# Reshaping a minibinder for a TetR-like protein

Our starting design is an 86-residue minibinder that lays two helices against a TetR-like C-terminal domain-containing protein from Alicyclobacillus. Every structure and binding outcome here comes from computation rather than experiment.

Target sequence: MVSDYVPDTGDLRSDVLALLRHVSQRVQAIGMSTLHGLMAEYLDDVPVSAYLYIRQVSMETMMTILKRAAARGEVRVDHITPRMASLLMDLVRHELFFTNLELPEEAIVEIVDDIFLLLVRLRG

Starting design: MSEENERRIRELEEIIRFLDKLIDKVERFIDRLKDDIDDGEMPAEAADELLRILIYLKNFLESLKDEFEEDKEELEEEERRERARR

The predicted pose of the binder on its target:
């Protein structure tokens, strides 16, 4: 389940928007200020293994999305590197950290349209 | 045997253990809150609201743990299939 959401809408922009909106919905489930306050002490104890596992799963999800986009001609296959596959979710994780688990729609659109798609798109 | 799958299984085991500990602590807090309600130490409306929130949290954490357990089972089954094919 944690590893199971890989959008396949036929369009790169739609796929990455769907992914980030899914993340936003998941984080809203735990973002209640009351729950966060009750759990704050225990959140410091989250094992590094959780970060490592989620990072790996995120990388694999992005590789799948980008390879499908390359097959459709939306991205050049030689631009698909581990760094580029990590970029989108690295920006999302930074946003979540900075905002204490908030990922508003405005941030999603900005990250996708103004940063990620500019860097990965094929102009062919 | 894939070293990557072994590492992921170990990571999942650590995550599951952490979630088990967290669920246990939430259950203990729920139990203490129920005792406080029975003893008349809290206003009933506020206590009922907090209790509903804590039960929601427990159920969410259990669901999350189940998802990681499914991921782990899938990796373990994949390893068994690959050994059988060799």
């Amino acid at each position: 389940m944690v590893s199971d959401y890989v959008p396949d809408t036929g369009d790169l922009r739609s796929d990455v928007l769907a992914l980030l909106r899914h993340v936003s919905q998941r984080v809203q489930a735990i973002g209640m200020s009351t729950l966060h306050g009750l759990m704050a002490e225990y959140l410091d104890d989250v094992p590094v293994s959780a970060y490592l596992y989620i990072r790996q799963v995120s990388m694999e999800t992005m590789m799948t999305i980008l390879k499908r986009a390359a097959a459709r001609g939306e991205v050049r296959v030689d631009h698909i590197t581990p760094r580029m596959a990590s970029l989108l979710m690295d920006l999302v994780r930074h946003e979540l950290f900075f905002t204490n688990l908030e990922l508003p729609e405005e941030a999603i659109v900005e990250i996708v349209d103004d940063i990620f798609l500019l860097l990965v798109r094929l102009r062919g | 045997m894939s070293e990557e799958n072994e590492r992921r299984i170990r990571e999942l085991e650590e995550i599951i253990r952490f979630l088990d500990k967290l669920i246990d602590k939430v259950e203990r807090f729920i139990d203490r809150l129920k005792d406080d309600i029975d003893d008349g130490e809290m206003p009933a409306e506020a206590a009922d609201e907090l209790l509903r929130i804590l039960i929601y949290l427990k159920n969410f954490l259990e669901s999350l743990k189940d998802e990681f357990e499914e991921d782990k089972e899938e990796l373990e089954e994949e390893e068994r299939r690959e050994r059988a094919r060799r």

Along the binder's first helix, Arg8 forms a salt bridge with target Glu60, Ile15 nestles against target Ser49, Ala50 and Tyr53, and Phe18 covers a target loop at Asp45, Val46 and Pro47. On the second, Ile53, Tyr56 and Leu57 gather around target Leu35, Glu67 pairs with target Arg26, and Phe68 and Asp71 meet target Tyr53.

Residues belong to the binder unless marked as the target's. Each variant is built on, and compared with, the best design so far: the baseline.

## 1. F18Y/I53V/F68T

Does F18Y/I53V/F68T at least match the baseline? No, it is predicted to fall far short. No reliable binding pose emerges. Small, polar Thr68 may forfeit phenylalanine's contacts with target Val2, Tyr53 and Ile54, but all three substitutions alter interface residues, so none can be singled out.

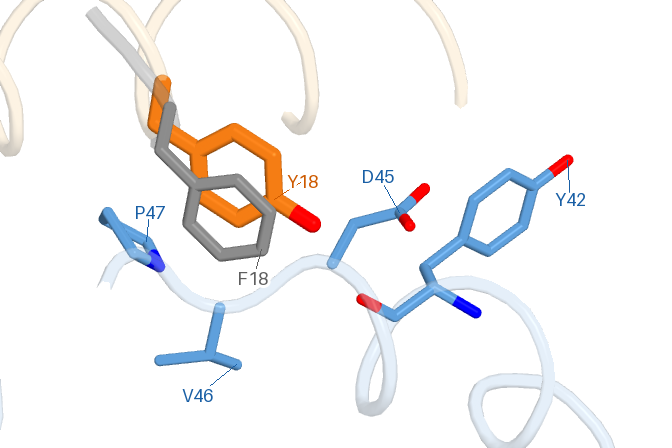
F18Y overlaid on the earlier pose, with the old side chain gray, the new orange, and target Tyr42, Asp45, Val46 and Pro47 blue. These views use one predicted model apiece and draw its polar contacts as dashes; the discussion ignores those that don't recur across predictions.

## 2. F18W/F29K

Does F18W/F29K improve or spoil binding? It improves predicted binding and becomes the baseline. Trp18 still covers target Val46 and Pro47, and its indole, unlike phenylalanine, can donate a hydrogen bond, here to the backbone of target Asp45. Lys29 grazes target Tyr42, where Phe29 had no lasting contact, while Leu22 leaves target Met39. The new bond plausibly helps, though either substitution could contribute.

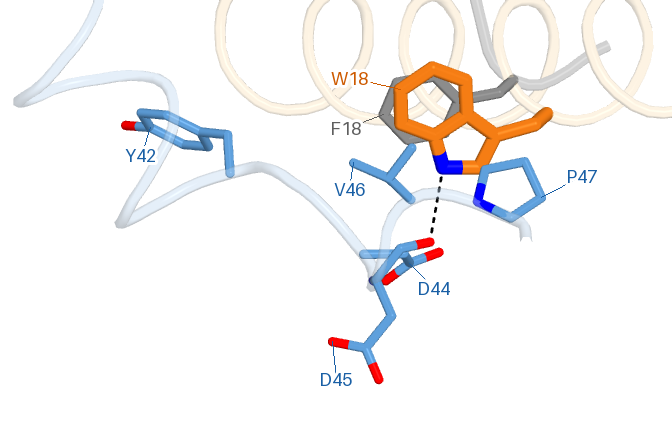
F18W beside target Tyr42, Asp45, Val46 and Pro47.

## 3. E11N/W18F

Is E11N/W18F a stronger binder than the baseline, or a weaker one? A weaker one, by prediction. Asn11 touches target Ser49 as glutamate did, while Phe18 stays on the loop but loses the hydrogen bond to target Asp45. That supports a role for tryptophan, although losing the charge at position 11 may also matter.

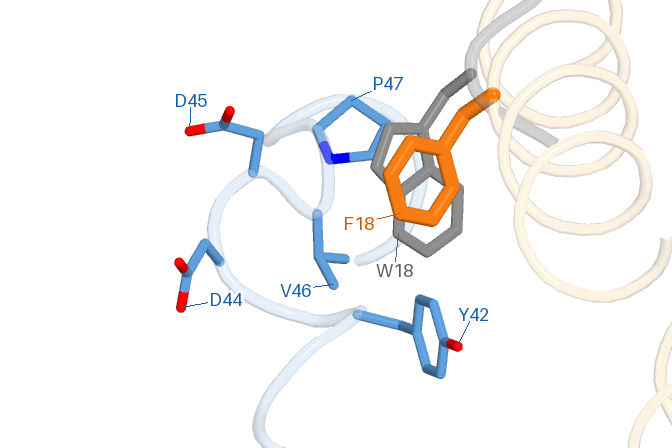
W18F beside target Asp45, Val46 and Pro47.

## 4. L54N/L57I/F60V

Does L54N/L57I/F60V lose or gain affinity? It gains predicted affinity, and all three substitutions carry forward. Leu54 had no lasting contact, but Asn54 hydrogen-bonds to target Tyr42. Ile57 keeps the baseline leucine's contact with target Leu38 and adds target Gly37 and Tyr42, while the smaller Val60 still reaches target Ile30. Elsewhere, Lys29 pairs with target Glu41, Tyr56 meets target Thr34, and Leu61 meets target Leu38, suggesting that this whole face fits better.

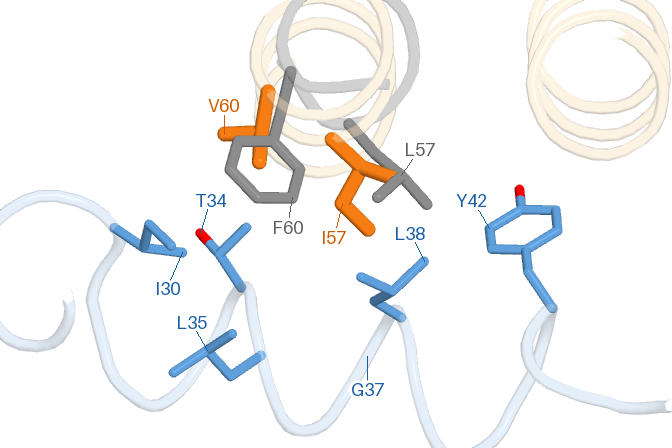
L57I/F60V with target Ile30, Gly37, Leu38 and Tyr42.

## 5. E11A/L12G/K29N

Is E11A/L12G/K29N predicted to strengthen or weaken binding? To weaken it greatly, leaving no trustworthy pose. In the baseline, Glu11 touches target Ser49, Leu12 touches target Tyr53, and Lys29 pairs with target Glu41. Neutral asparagine cannot form that salt bridge, and glycine tends to destabilize helices, so several losses may combine.

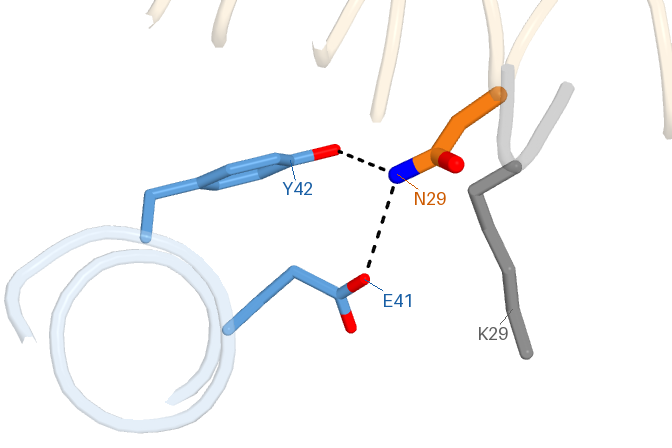
K29N near target Glu41 and Tyr42.

## 6. L22T

Does L22T clear the bar set by the baseline? Yes, it is predicted to surpass it, and we keep it. Threonine rests against target Tyr42 as leucine did. Nearby, Trp18 gains a further hydrogen bond and Lys21 a salt bridge, both with target Asp45, although Lys25 loses its bridge to target Asp44. Perhaps the smaller side chain lets its neighbors settle against the loop.

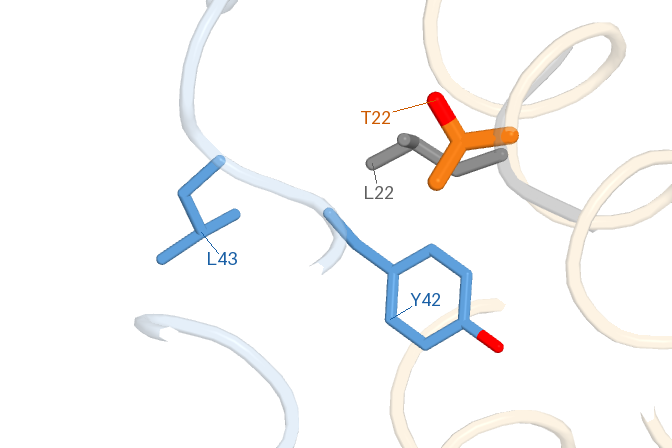
L22T beside target Tyr42 and Leu43.

## 7. I53L/Y56N

Does I53L/Y56N help or harm binding? It is predicted to help, and becomes the baseline. Leu53 brushes target Ser33, as isoleucine did, and now target Thr34 too. Asn56 keeps tyrosine's contact with target Thr34. A compact amide may suit this polar patch, but such similar contacts do not explain the gain.

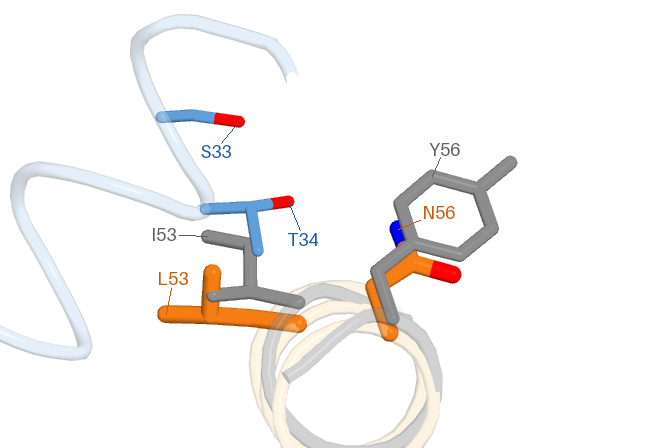
I53L/Y56N beside target Ser33 and Thr34.

## 8. E14D/E62L

Which describes E14D/E62L, stronger or weaker? Neither; modelled binding is about equal, so the baseline stays. The shorter Asp14 retains glutamate's hydrogen bond to target Ser49, suggesting that either carboxylate reaches. Position 62 has no lasting partner before or after.

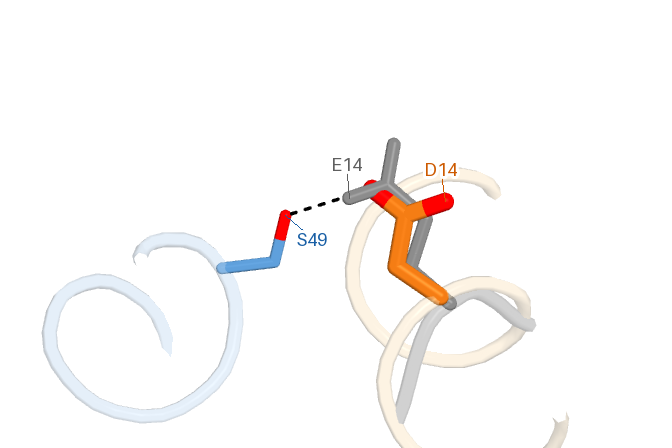
E14D beside target Ser49.

## 9. D36L/D38A

Does affinity rise or fall with D36L/D38A? Predicted affinity hardly moves, and neither substitution is kept. The two aspartates make no consistent target contact, nor do their nonpolar replacements, which probably explains the indifference.

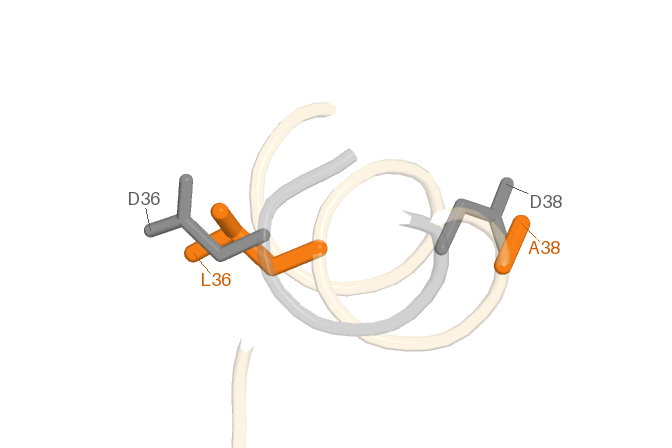
D36L/D38A, with no target residue close enough to draw.

## 10. S2I/S63Q

Should we expect S2I/S63Q to strengthen or weaken binding? Neither, the prediction says, and the baseline stands. Position 2 lies in a loop and position 63 on the second helix, and neither engages the target steadily in either form.

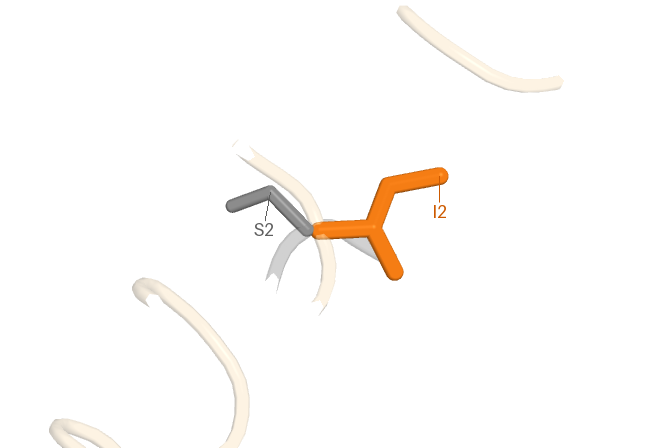
S2I, with no target residue in range.

## 11. N56Y/L64K

Is N56Y/L64K at least as good as the baseline? No, its predicted binding is far poorer. Tyr56 meets target Leu35, whereas Asn56 met target Thr34. Lys64 replaces a leucine without lasting contacts and brings positive charge near target Arg26. The helix changes partners: Ile57, Val60 and Leu61 lose target Gly37, Ile30 and Leu38 respectively, while Ile57 gains target Leu35 and Met39. Since earlier baselines accommodate Tyr56, charge repulsion is a reasonable suspect, though unproven.

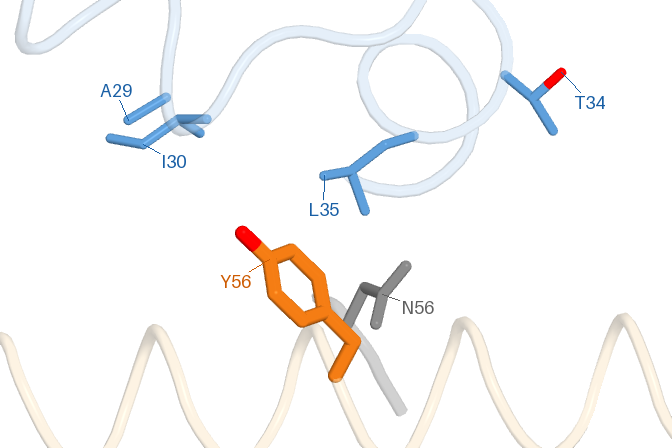
N56Y among target Ala29, Ile30, Thr34 and Leu35.

## 12. E4R

Does E4R tend to improve or spoil binding? It seems to do neither in the prediction, so Glu4 stays. Arginine turns a like-charge encounter with target Glu60 into a salt bridge. That attractive change brings no clear benefit, perhaps because water screens charges near the end of the helix.

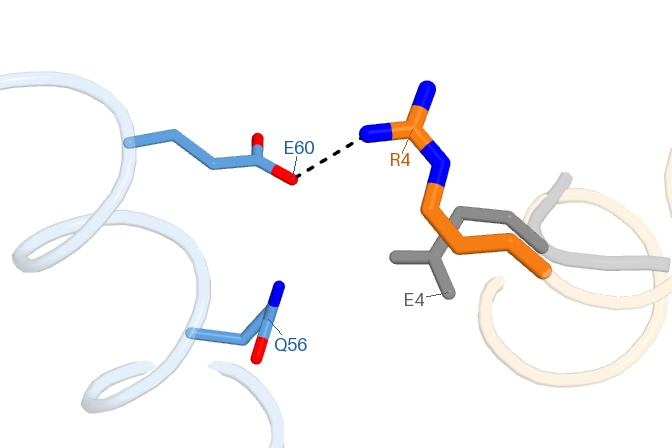
E4R near target Gln56 and Glu60.

## 13. K29W/I57N

Does K29W/I57N make a stronger or a weaker binder? A much weaker one, as modelled. Trp29 leans on target Glu41 and Tyr42 but gives up lysine's salt bridge, and Lys25 loses its bridge to target Asp45. Where Ile57 fits against target Gly37, Leu38 and Tyr42, polar Asn57 only skims the surface. Lost charge pairing and lost hydrophobic contact may both contribute.

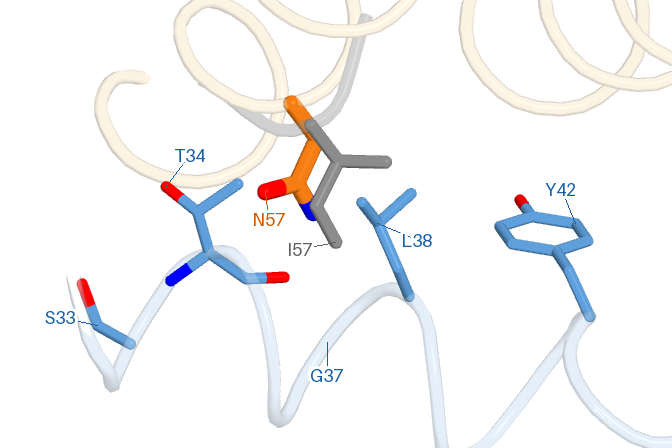
I57N with target Ser33, Thr34, Gly37, Leu38 and Tyr42.

## 14. K29R/E67Q

Does K29R/E67Q gain or lose affinity? No real change is predicted, and the baseline holds. Arg29 drops the salt bridge to target Glu41 and merely grazes target Tyr42. Gln67 still touches target Met1 but no longer pairs with target Arg26. Apparently neither bridge is essential.

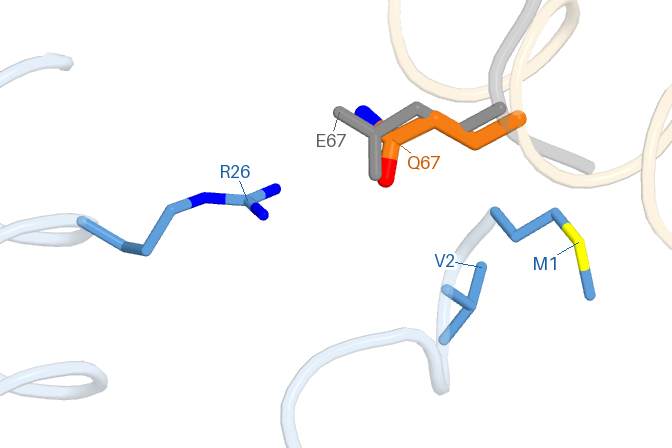
E67Q near target Met1, Val2 and Arg26.

## 15. I15A/L61R

Will I15A/L61R strengthen or weaken binding? It is predicted to weaken it sharply, and the binder cannot be placed reliably. Alanine probably leaves a gap where Ile15 meets target Ser49, Ala50 and Tyr53, while arginine puts a charge where Leu61 meets hydrophobic target Leu38. Either could be responsible.

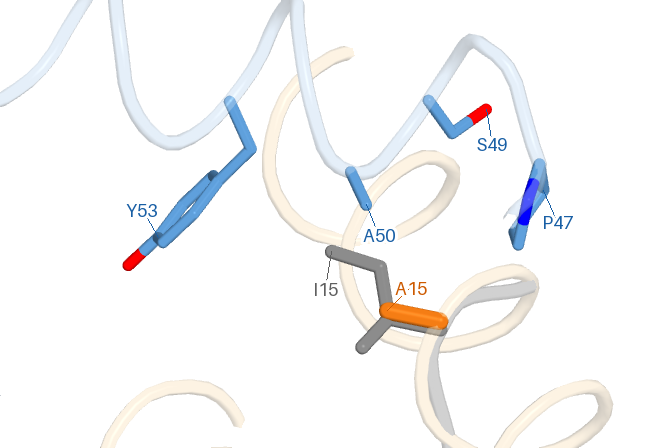
I15A overlaid on the earlier pose, with target Pro47, Ser49, Ala50 and Tyr53.

## 16. R8Q/N54D

Does R8Q/N54D measure up to the baseline? Yes, it roughly matches it in predicted binding, without replacing it. Gln8 stays against target Tyr53 but loses the bridge to target Glu60. Asp54 gives up the hydrogen bond to target Tyr42, and Lys25 also leaves that ring. These links appear dispensable here.

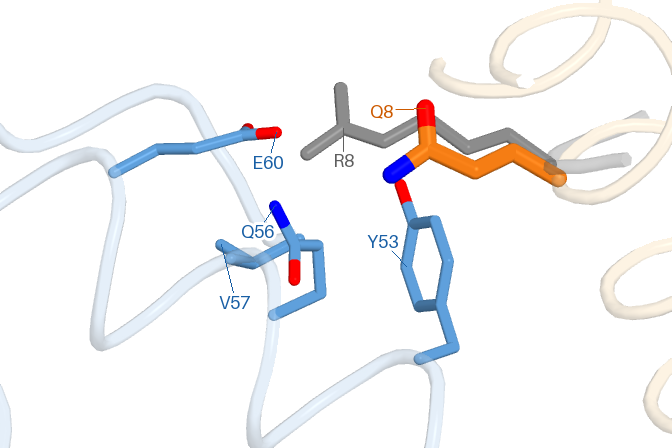
R8Q with target Tyr53, Gln56, Val57 and Glu60.

## 17. D48S

Does D48S aid or hinder binding? Neither, by computation, so Asp48 remains. Aspartate holds no lasting target contact from this spot on the second helix, nor does serine, so there is probably little to gain or lose.

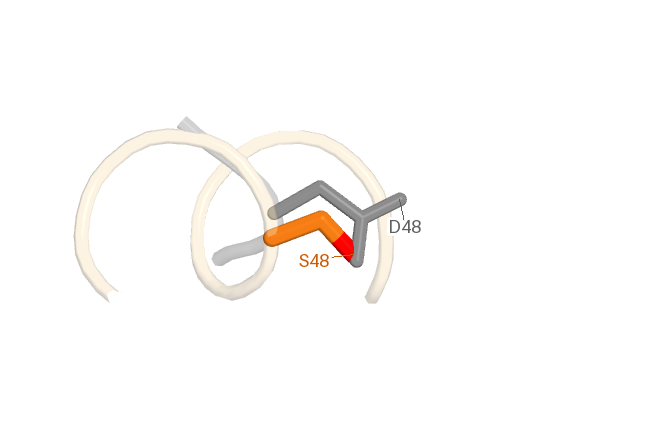
D48S, with no target residue near enough to show.

## 18. I15M/V60Y

Is I15M/V60Y stronger or weaker than the baseline? It is predicted to be weaker. Flexible Met15 keeps target Ala50 and Tyr53 but loses target Ser49. Tyr60 retains valine's contact with target Ile30 and adds target Leu35 and Leu38. Reaching more residues need not mean fitting better: the ring may crowd this face, or methionine may fill its site less well.

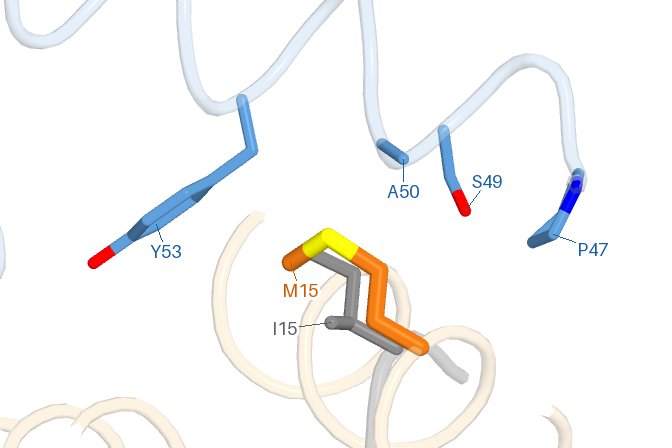
I15M with target Pro47, Ser49, Ala50 and Tyr53.

## 19. F68Y/E74R

Is affinity lost or gained with F68Y/E74R? The prediction is a loss. Tyr68 meets target Tyr53 as phenylalanine did, and Arg74 forms a salt bridge with target Asp4 where glutamate had no regular partner. Meanwhile, Arg8 loses contact with target Tyr53. The added hydroxyl may disturb that cluster, although the two substitutions cannot be separated.

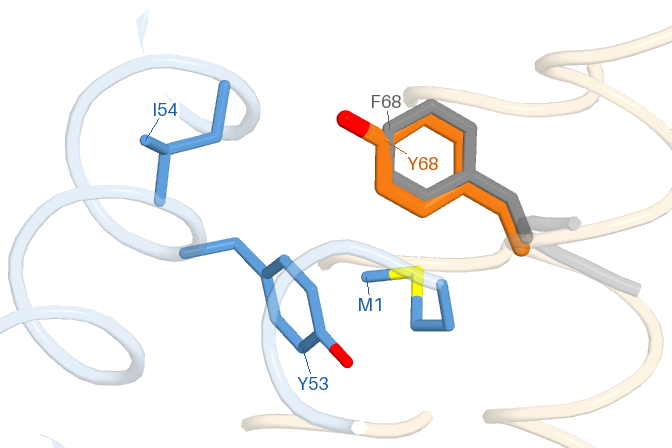
F68Y beside target Met1, Tyr53 and Ile54.

## What this target wants

The best design is variant 7, carrying F18W/L22T/F29K/I53L/L54N/Y56N/L57I/F60V. Its interface is modelled with confidence, and its predicted binding is far better than the starting design's.

Final design: MSEENERRIRELEEIIRWLDKTIDKVERKIDRLKDDIDDGEMPAEAADELLRLNINIKNVLESLKDEFEEDKEELEEEERRERARR

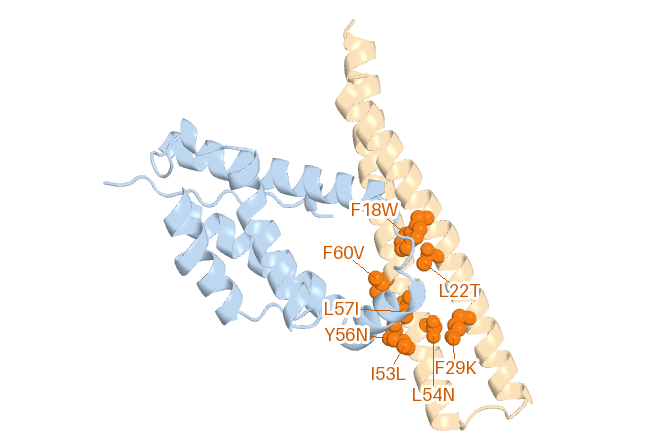
The final complex, with the target pale blue, the binder pale orange, and side chains that differ from the start as orange spheres.

On the first helix, the predictions favor tryptophan at 18, offering both a broad ring and a hydrogen-bond donor to the target loop around Asp45. They prefer threonine to leucine at 22, beside target Tyr42, the only gain traced to a single substitution.

They also favor two hydrophobic clusters: Leu12, Ile15 and Phe68 around target Tyr53, and the aliphatic Ile57, Val60 and Leu61 along target Ile30, Leu38 and Tyr42, with the binder's Leu53 and Asn56 at the edge. Because these positions change alongside others, their individual roles remain inferences.

The predictions argue against shrinking the anchors at 12, 15 and 68, introducing polar groups into either cluster, or placing positive charge at 64 near target Arg26. Salt bridges from positions 4, 8, 29 and 67 appear negotiable, and substitutions that stay clear of the target make little predicted difference.